Mutating a minibinder against a hydrogenase maturation protease

The target is a hydrogenase maturation protease from Cyanobacteriota.

Target sequence: MNTTFSNDQNHINLVIGYGDKKKSDEGAGCHVAELIKQQKSENIEAVSVSNLTPSLASLIVQAKIVIFINTYELFENMQSEIIVKHFLANHELTNTEIDYPGSPDSLLSFVNATYDDEPNAFWIQIPATNHYNGDDFSNLTQQAIEDTIDYLKQEKIITH

Starting binder sequence: MRRLSKEEKKKLRQELDPSLKLMEELEEEYAESGGDDEELEKELSEASQSIWKTFKEYFRKAQ

Folding the sequences together gives this model.
């Protein structure tokens, strides 16, 4: 990233989209991150990954705000809105979460333990219904992608 | 939950730094392969599991 000695307050907003881009709706978080990356805004960084790994910790500690974006499976007769969770502090890891690491909770706890850092973090989950091989989004998921972009703009995490 | 002390965090970071660097290198190789190298994918999974196992041990000892 850019380094200037005179400006320690140029921390970025970091968007981490994750999921399986080869399984249609499951790639929605990655797609959002890629759209944001295409904006090439100087105070916003976006990455698209298959899953959350410990190596992301070094990038996360450079960020003012971190936004994790992936998908949730929409059950029948459920509301189809994006889910937004805001967390600021270390969470209560269970043994099950430690055994199956790959959530924002586990990675943020790892960041705290290894870098002594507690970034301001959000987790956005986009509803997904189409899990077949492919790169087409269902209409429901496409609408939720747009809702996610609108949310990020409204919260001033990204610019227009 | 008991949080690690600053000295415990520093020690954990120092213990994990080589593994984190290795994982970053493997991720670059995997990306250069187009994300289609099953051996690199297995190596990445194993490196990640090793790092999480070390973290889990420190978490358990902090109780």
């Amino acid at each position: 990233m850019n380094t200037t000695f005179s400006n320690d307050q140029n921390h970025i907003n970091l968007v981490i989209g994750y999921g399986d881009k080869k399984k249609s709706d499951e790639g929605a978080g990655c797609h959002v991150a890629e759209l944001i990356k295409q904006q090439k805004s100087e105070n916003i960084e976006a990455v698209s990954v298959s899953n959350l790994t410990p190596s992301l910790a070094s990038l996360i500690v450079q960020a003012k705000i971190v936004i994790f974006i992936n998908t949730y499976e929409l059950f029948e007769n459920m509301q189809s809105e994006i889910i937004v969770k805001h967390f600021l502090a270390n969470h209560e890891l269970t043994n099950t979460e430690i055994d199956y690491p790959g959530s924002p909770d586990s990675l943020l706890s790892f960041v705290n333990a290894t870098y002594d850092d507690e970034p301001n973090a959000f987790w956005i989950q986009i509803p997904a219904t189409n899990h077949y091989n492919g790169d087409d989004f269902s209409n429901l998921t496409q609408q939720a992608i747009e809702d996610t972009i609108d949310y990020l703009k409204q919260e001033k995490i990204i610019t227009h | 939950m008991r949080r690690l002390s600053k000295e415990e965090k520093k020690k954990l970071r120092q213990e994990l730094d080589p593994s984190l660097k290795l994982m970053e290198e493997l991720e670059e190789e995997y990306a250069e392969s187009g994300g289609d190298d099953e051996e690199l994918e297995k190596e990445l999974s194993e490196a990640s599991q090793s790092i999480w196992k070390t973290f889990k041990e420190y978490f358990r000892k902090a109780q």

All structures and outcomes below are computed predictions, and none has been checked by experiment.

1. What do the mutations L20→N and E27→D do, given that the binder's L20 rests against target P54 and F110 and its E27 hydrogen-bonds to target T53 and S55? The pair is predicted to be harmful, so the starting design remains the current lead. N20 makes no lasting contact, and D27 only grazes S55. Asparagine probably suits the nonpolar patch poorly, and aspartate may be too short for the hydrogen bonds, but this step cannot separate the two effects.

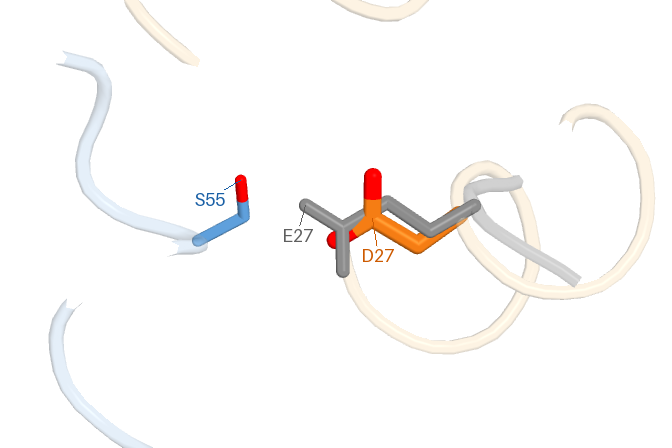
E27→D beside target S55, with the old binder overlaid on the new pose, the old side chain in gray, the new one in orange and the target in blue. Only one of the repeated predictions is pictured each time, with dashes for its possible hydrogen bonds; a bond that most other predictions lack is treated as absent in the text.

2. Binder K9 hydrogen-bonds to target N112, touches A113 and forms a salt bridge with D116, while binder K56 lies against target I98. How does K9→I with K56→R fare? It underperforms in silico and is dropped. I9 touches target A113 and T114 without either polar bond, R56 still meets I98, and binder F55 loses contact with target S109. The likeliest cost is the missing amino group at position 9.

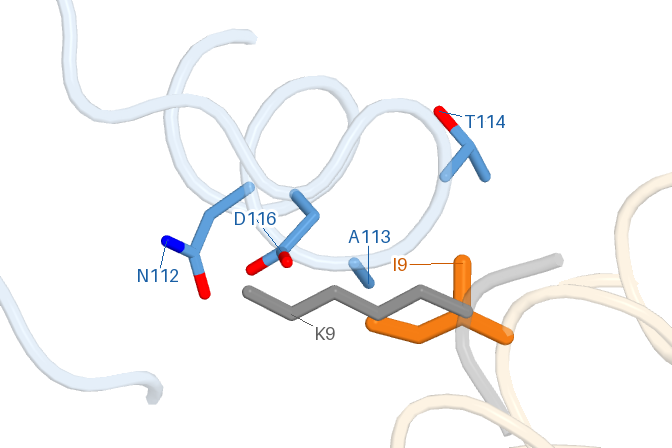
K9→I among target N112, A113, T114 and D116.

3. What follows from R3→N and W52→M, where R3 has no stable partner and W52, in the binder's second helix, nestles among target P54, P101, S106, L107 and F110? The variant is predicted to bind worse than the current lead. N3 brushes target E92, and M52 keeps P54, S106 and F110 but loses P101 and L107. A slim methionine probably cannot fill the space that the broad tryptophan ring occupies.

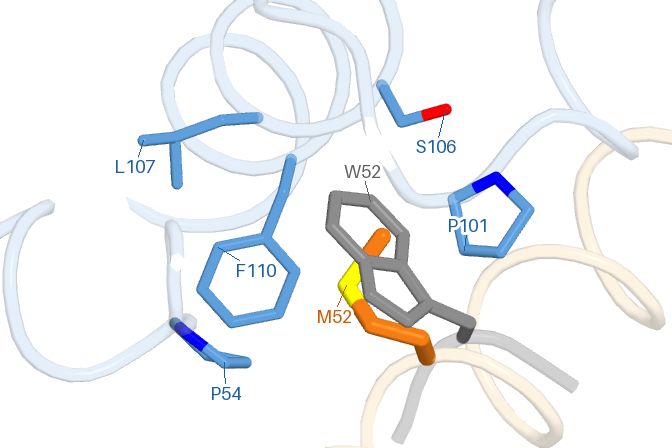
W52→M with target P54, P101, S106, L107 and F110.

4. Binder K6 just reaches target D116, and binder E27 bonds to target T53 and S55. What happens with K6→E and E27→D? The combination is predicted to be harmful and is set aside. E6 puts a negative charge near the negative D116, and D27 again only skims S55. Repulsion, lost hydrogen bonds or both could be responsible.

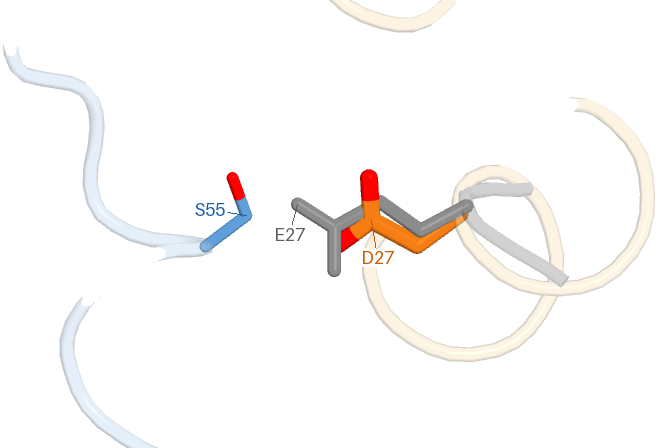
E27→D near target S55, with the old binder superimposed on the new pose.

5. What if K9→F replaces the lysine bonded to target N112 and D116, while M23→Q replaces a methionine lying on target T53 and P54? This design underperforms in silico, and the current lead stands. Its placement on the target is too uncertain for contacts to be read. On chemical grounds, phenylalanine cannot keep the salt bridge, and glutamine offers P54 less nonpolar surface.

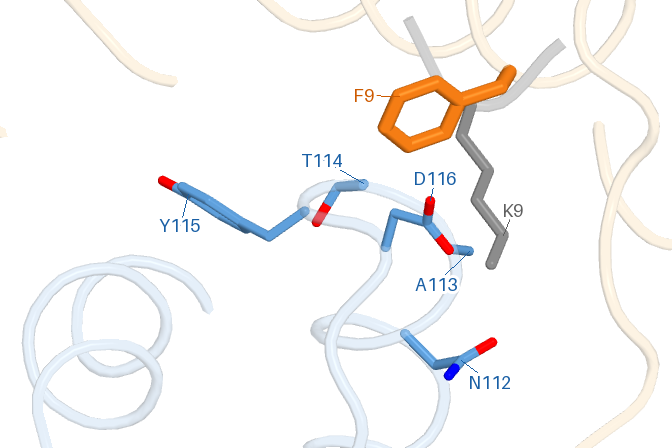
K9→F with target N112, A113, T114, Y115 and D116.

6. How does K9→F fare alongside K6→R, changing both the lysine paired with target D116 and the one that grazes it? The design is predicted to bind far worse than the current lead. Again no reliable arrangement emerges, so contacts cannot explain the size of the drop. Every variant so far that lacks K9 does worse, which suggests the lysine matters, although each carries a second mutation.

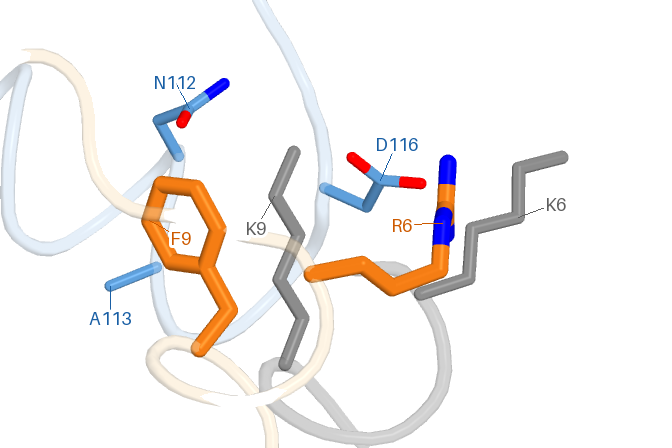
K9→F and K6→R with target N112, A113 and D116.

7. L12, in the binder's first helix, leans on target T114. What does L12→P do? It is predicted to be harmful, so leucine stays. P12 has no consistent contact, although binder R60 gains a salt bridge to target D99. Besides giving up the leucine's packing, proline lacks a backbone amide hydrogen and probably disturbs the helix.

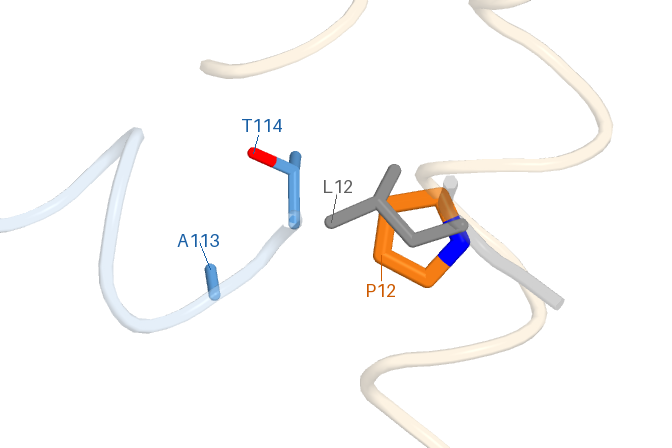
L12→P beside target A113 and T114.

8. What comes of Q14→K and M23→L, when binder Q14 has no regular partner and binder M23 touches target T53 and P54? The variant outperforms in silico and becomes the current lead. K14 still has no partner, while L23 sits against target P54 and S55. Leucine favors helices and may fit this surface more snugly, but a contribution from the added charge cannot be excluded.

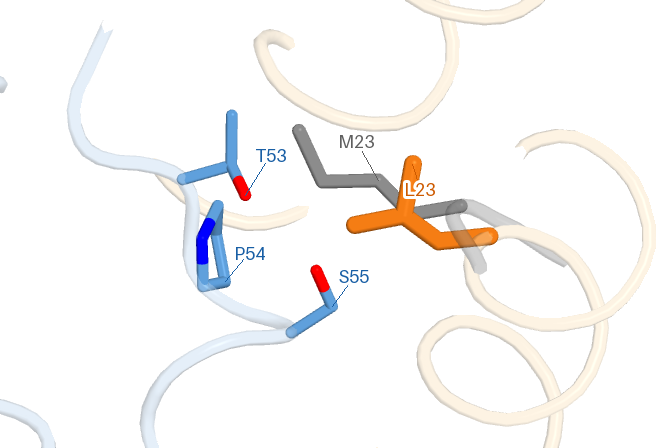
M23→L with target T53, P54 and S55.

9. In the current lead's opening loop, M1 touches target T94 and I98, and R3 forms a salt bridge with target E118. What is the effect of M1→P with R3→K? The pair is predicted to be harmless, leaving performance about level, and is not carried forward. P1 grazes target E92 and L93, and K3 holds no contact. The loop's contacts shift between designs, so they probably contribute little.

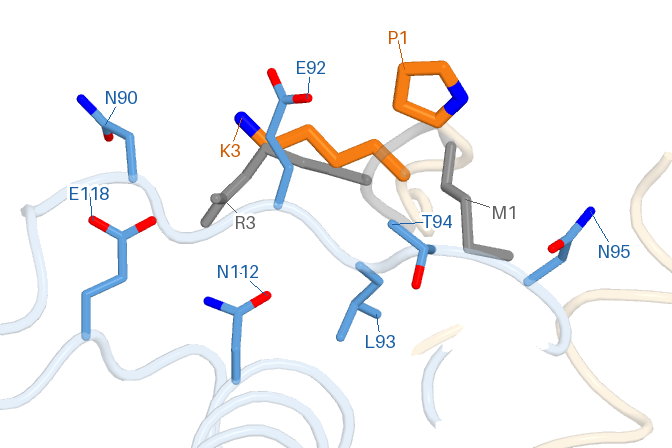
M1→P and R3→K with target N90, E92, L93, T94, N95, N112 and E118.

10. Binder F59, near the end of the second helix, rests on target I98. How does F59→R turn out? The design is predicted to bind better and takes over as the current lead. R59 hydrogen-bonds to target S109 in place of the I98 contact. A long, charged side chain seems to suit this spot better than an aromatic ring.

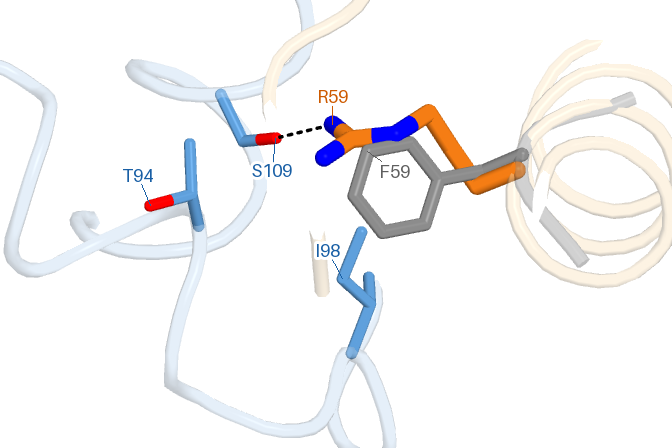
F59→R with target T94, I98 and S109.

11. What about R59→L, which exchanges the arginine bonded to target S109 for leucine? It underperforms in silico, and R59 is kept. L59 meets target I98, as phenylalanine does. Elsewhere, binder R3 and R13 gain contacts while M1, K9 and L12 lose some. Both nonpolar residues trail arginine, which points to a preference for polarity or positive charge here.

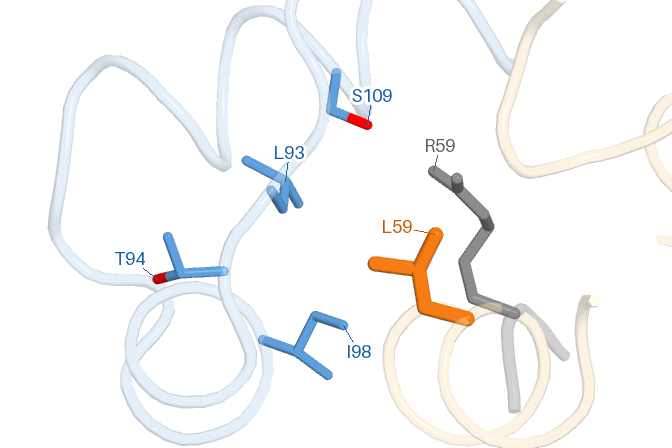
R59→L with target L93, T94, I98 and S109.

12. Neither K10 in the binder's first helix nor Y58 in its second keeps in contact with the target. What do K10→R and Y58→R do? Together they are predicted to be helpful, and both join the current lead. Neither arginine engages the target, and binder R59 loses its hydrogen bond to target S109, so the contacts do not explain the gain. That bond may not be the whole reason arginine suits position 59.

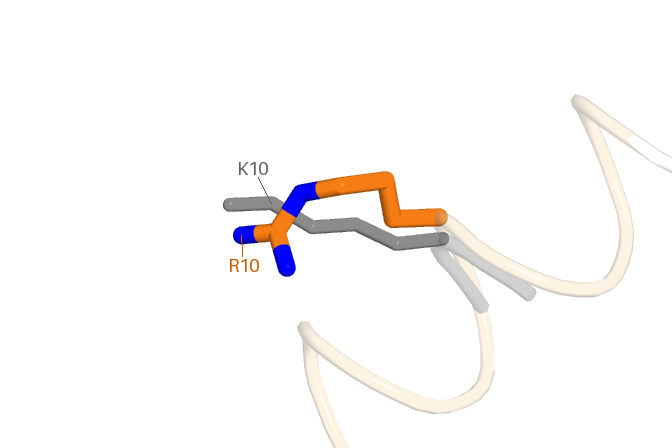
K10→R, with no target residue near enough to be drawn.

13. Binder I51 sits against target P54 and F110. How does I51→F compare? It is predicted to bind worse, so isoleucine stays. F51 touches the same residues and binder R59 picks up target L93, but binder L23 loses target S55. The larger ring may crowd the shared patch and nudge the neighboring helix.

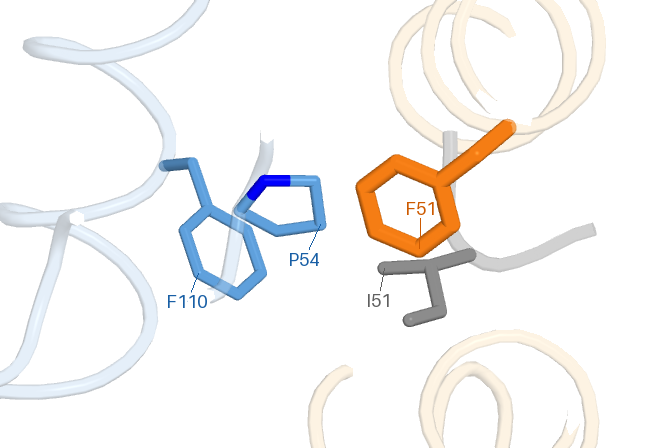
I51→F against target P54 and F110.

14. What does E24→Q do to a first-helix position that only brushes target S55 and S58? It is predicted to be harmless but brings no clear gain, and the current lead is unchanged. Q24 has no persistent contact, suggesting that neither the charge nor those glancing contacts matter much.

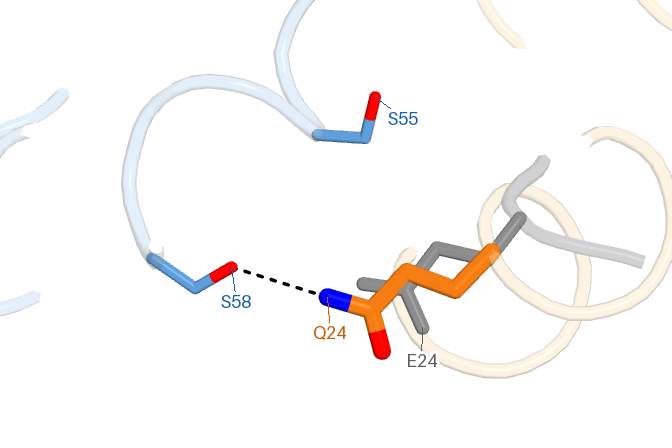
E24→Q near target S55 and S58.

15. Binder E27 hydrogen-bonds to target T53 and S55. What results from E27→H? The mutation underperforms in silico and is not kept. H27 bonds to and lies against S55, but the bond to T53 is gone. Binder R3 gains contacts with target N90 and H91, while binder L4 loses target A113. Glutamate's reach and forked carboxylate probably let it bridge T53 and S55 as neither histidine nor aspartate does.

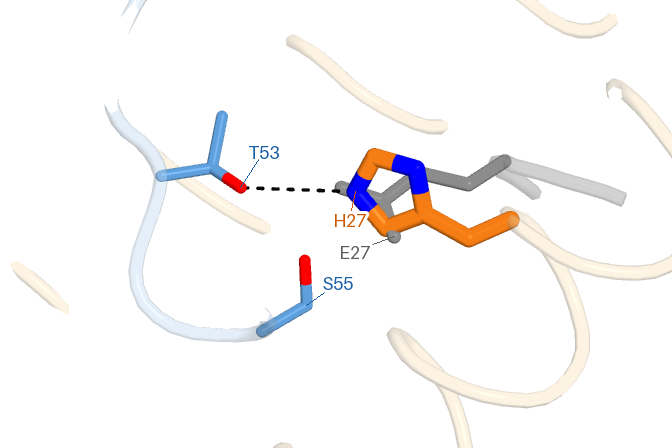
E27→H with target T53 and S55.

16. Binder I51 touches target P54 and F110, while binder K56 lies on target I98 and now forms a salt bridge with D99. What do I51→Y and K56→W bring? The design is predicted to bind far worse than the current lead, and its position on the target cannot be trusted. Tyrosine may crowd the patch, as suspected for phenylalanine, and tryptophan cannot form the salt bridge, but their shares are unknown.

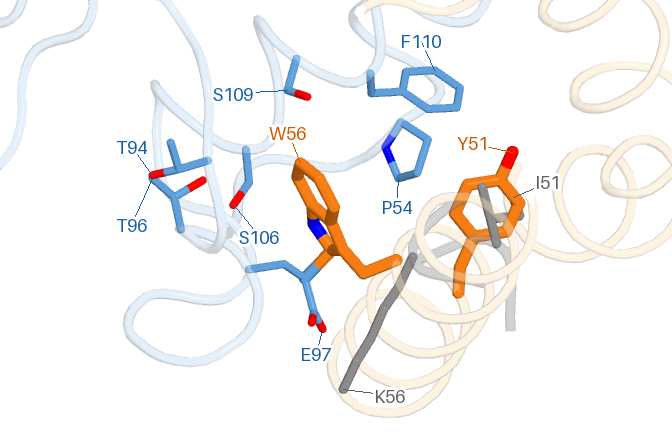
K56→W and I51→Y with target P54, T94, T96, E97, S106, S109 and F110.

The best design overall comes from step 12 and carries K10→R, Q14→K, M23→L, Y58→R and F59→R. It is predicted to bind far better than the start, with a confidently modelled interface.

Final binder sequence: MRRLSKEEKRKLRKELDPSLKLLEELEEEYAESGGDDEELEKELSEASQSIWKTFKERRRKAQ

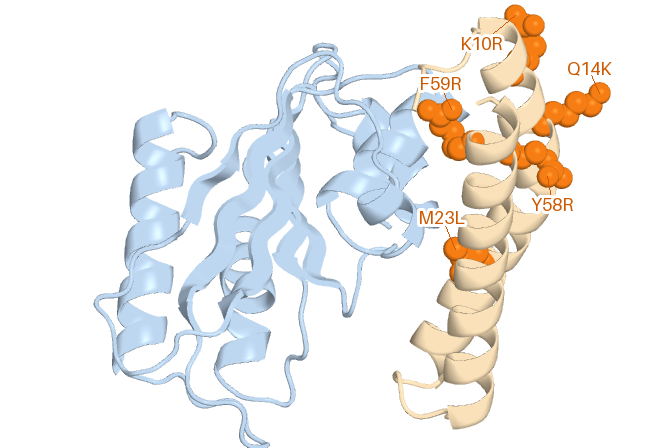
The whole final complex, with the target in pale blue, the binder in pale orange and the side chains that differ from the start as orange spheres.

The predictions favor a binder that covers the target's nonpolar patch around P54 and F110 with L16, L20, L23, I51, W52 and F55. Within that group, they lean toward leucine at 20 and 23, a compact branched side chain at 51 and a broad aromatic ring at 52. Binder L4, L12 and R13 extend the contact along target A113 to Y115.

Around this core, the predictions favor long polar side chains: lysine at 9 for target N112 and D116, glutamate at 27 for target T53 and S55, and positive residues at 56, 59 and 60 near target I98 and D99. They disfavor proline at 12, aromatic rings at 51, nonpolar residues at 9 or 59, and aspartate or histidine at 27. Single mutations support the preferences at 12, 27, 51 and 59, while the rest are inferred from paired mutations or from modelled contacts alone.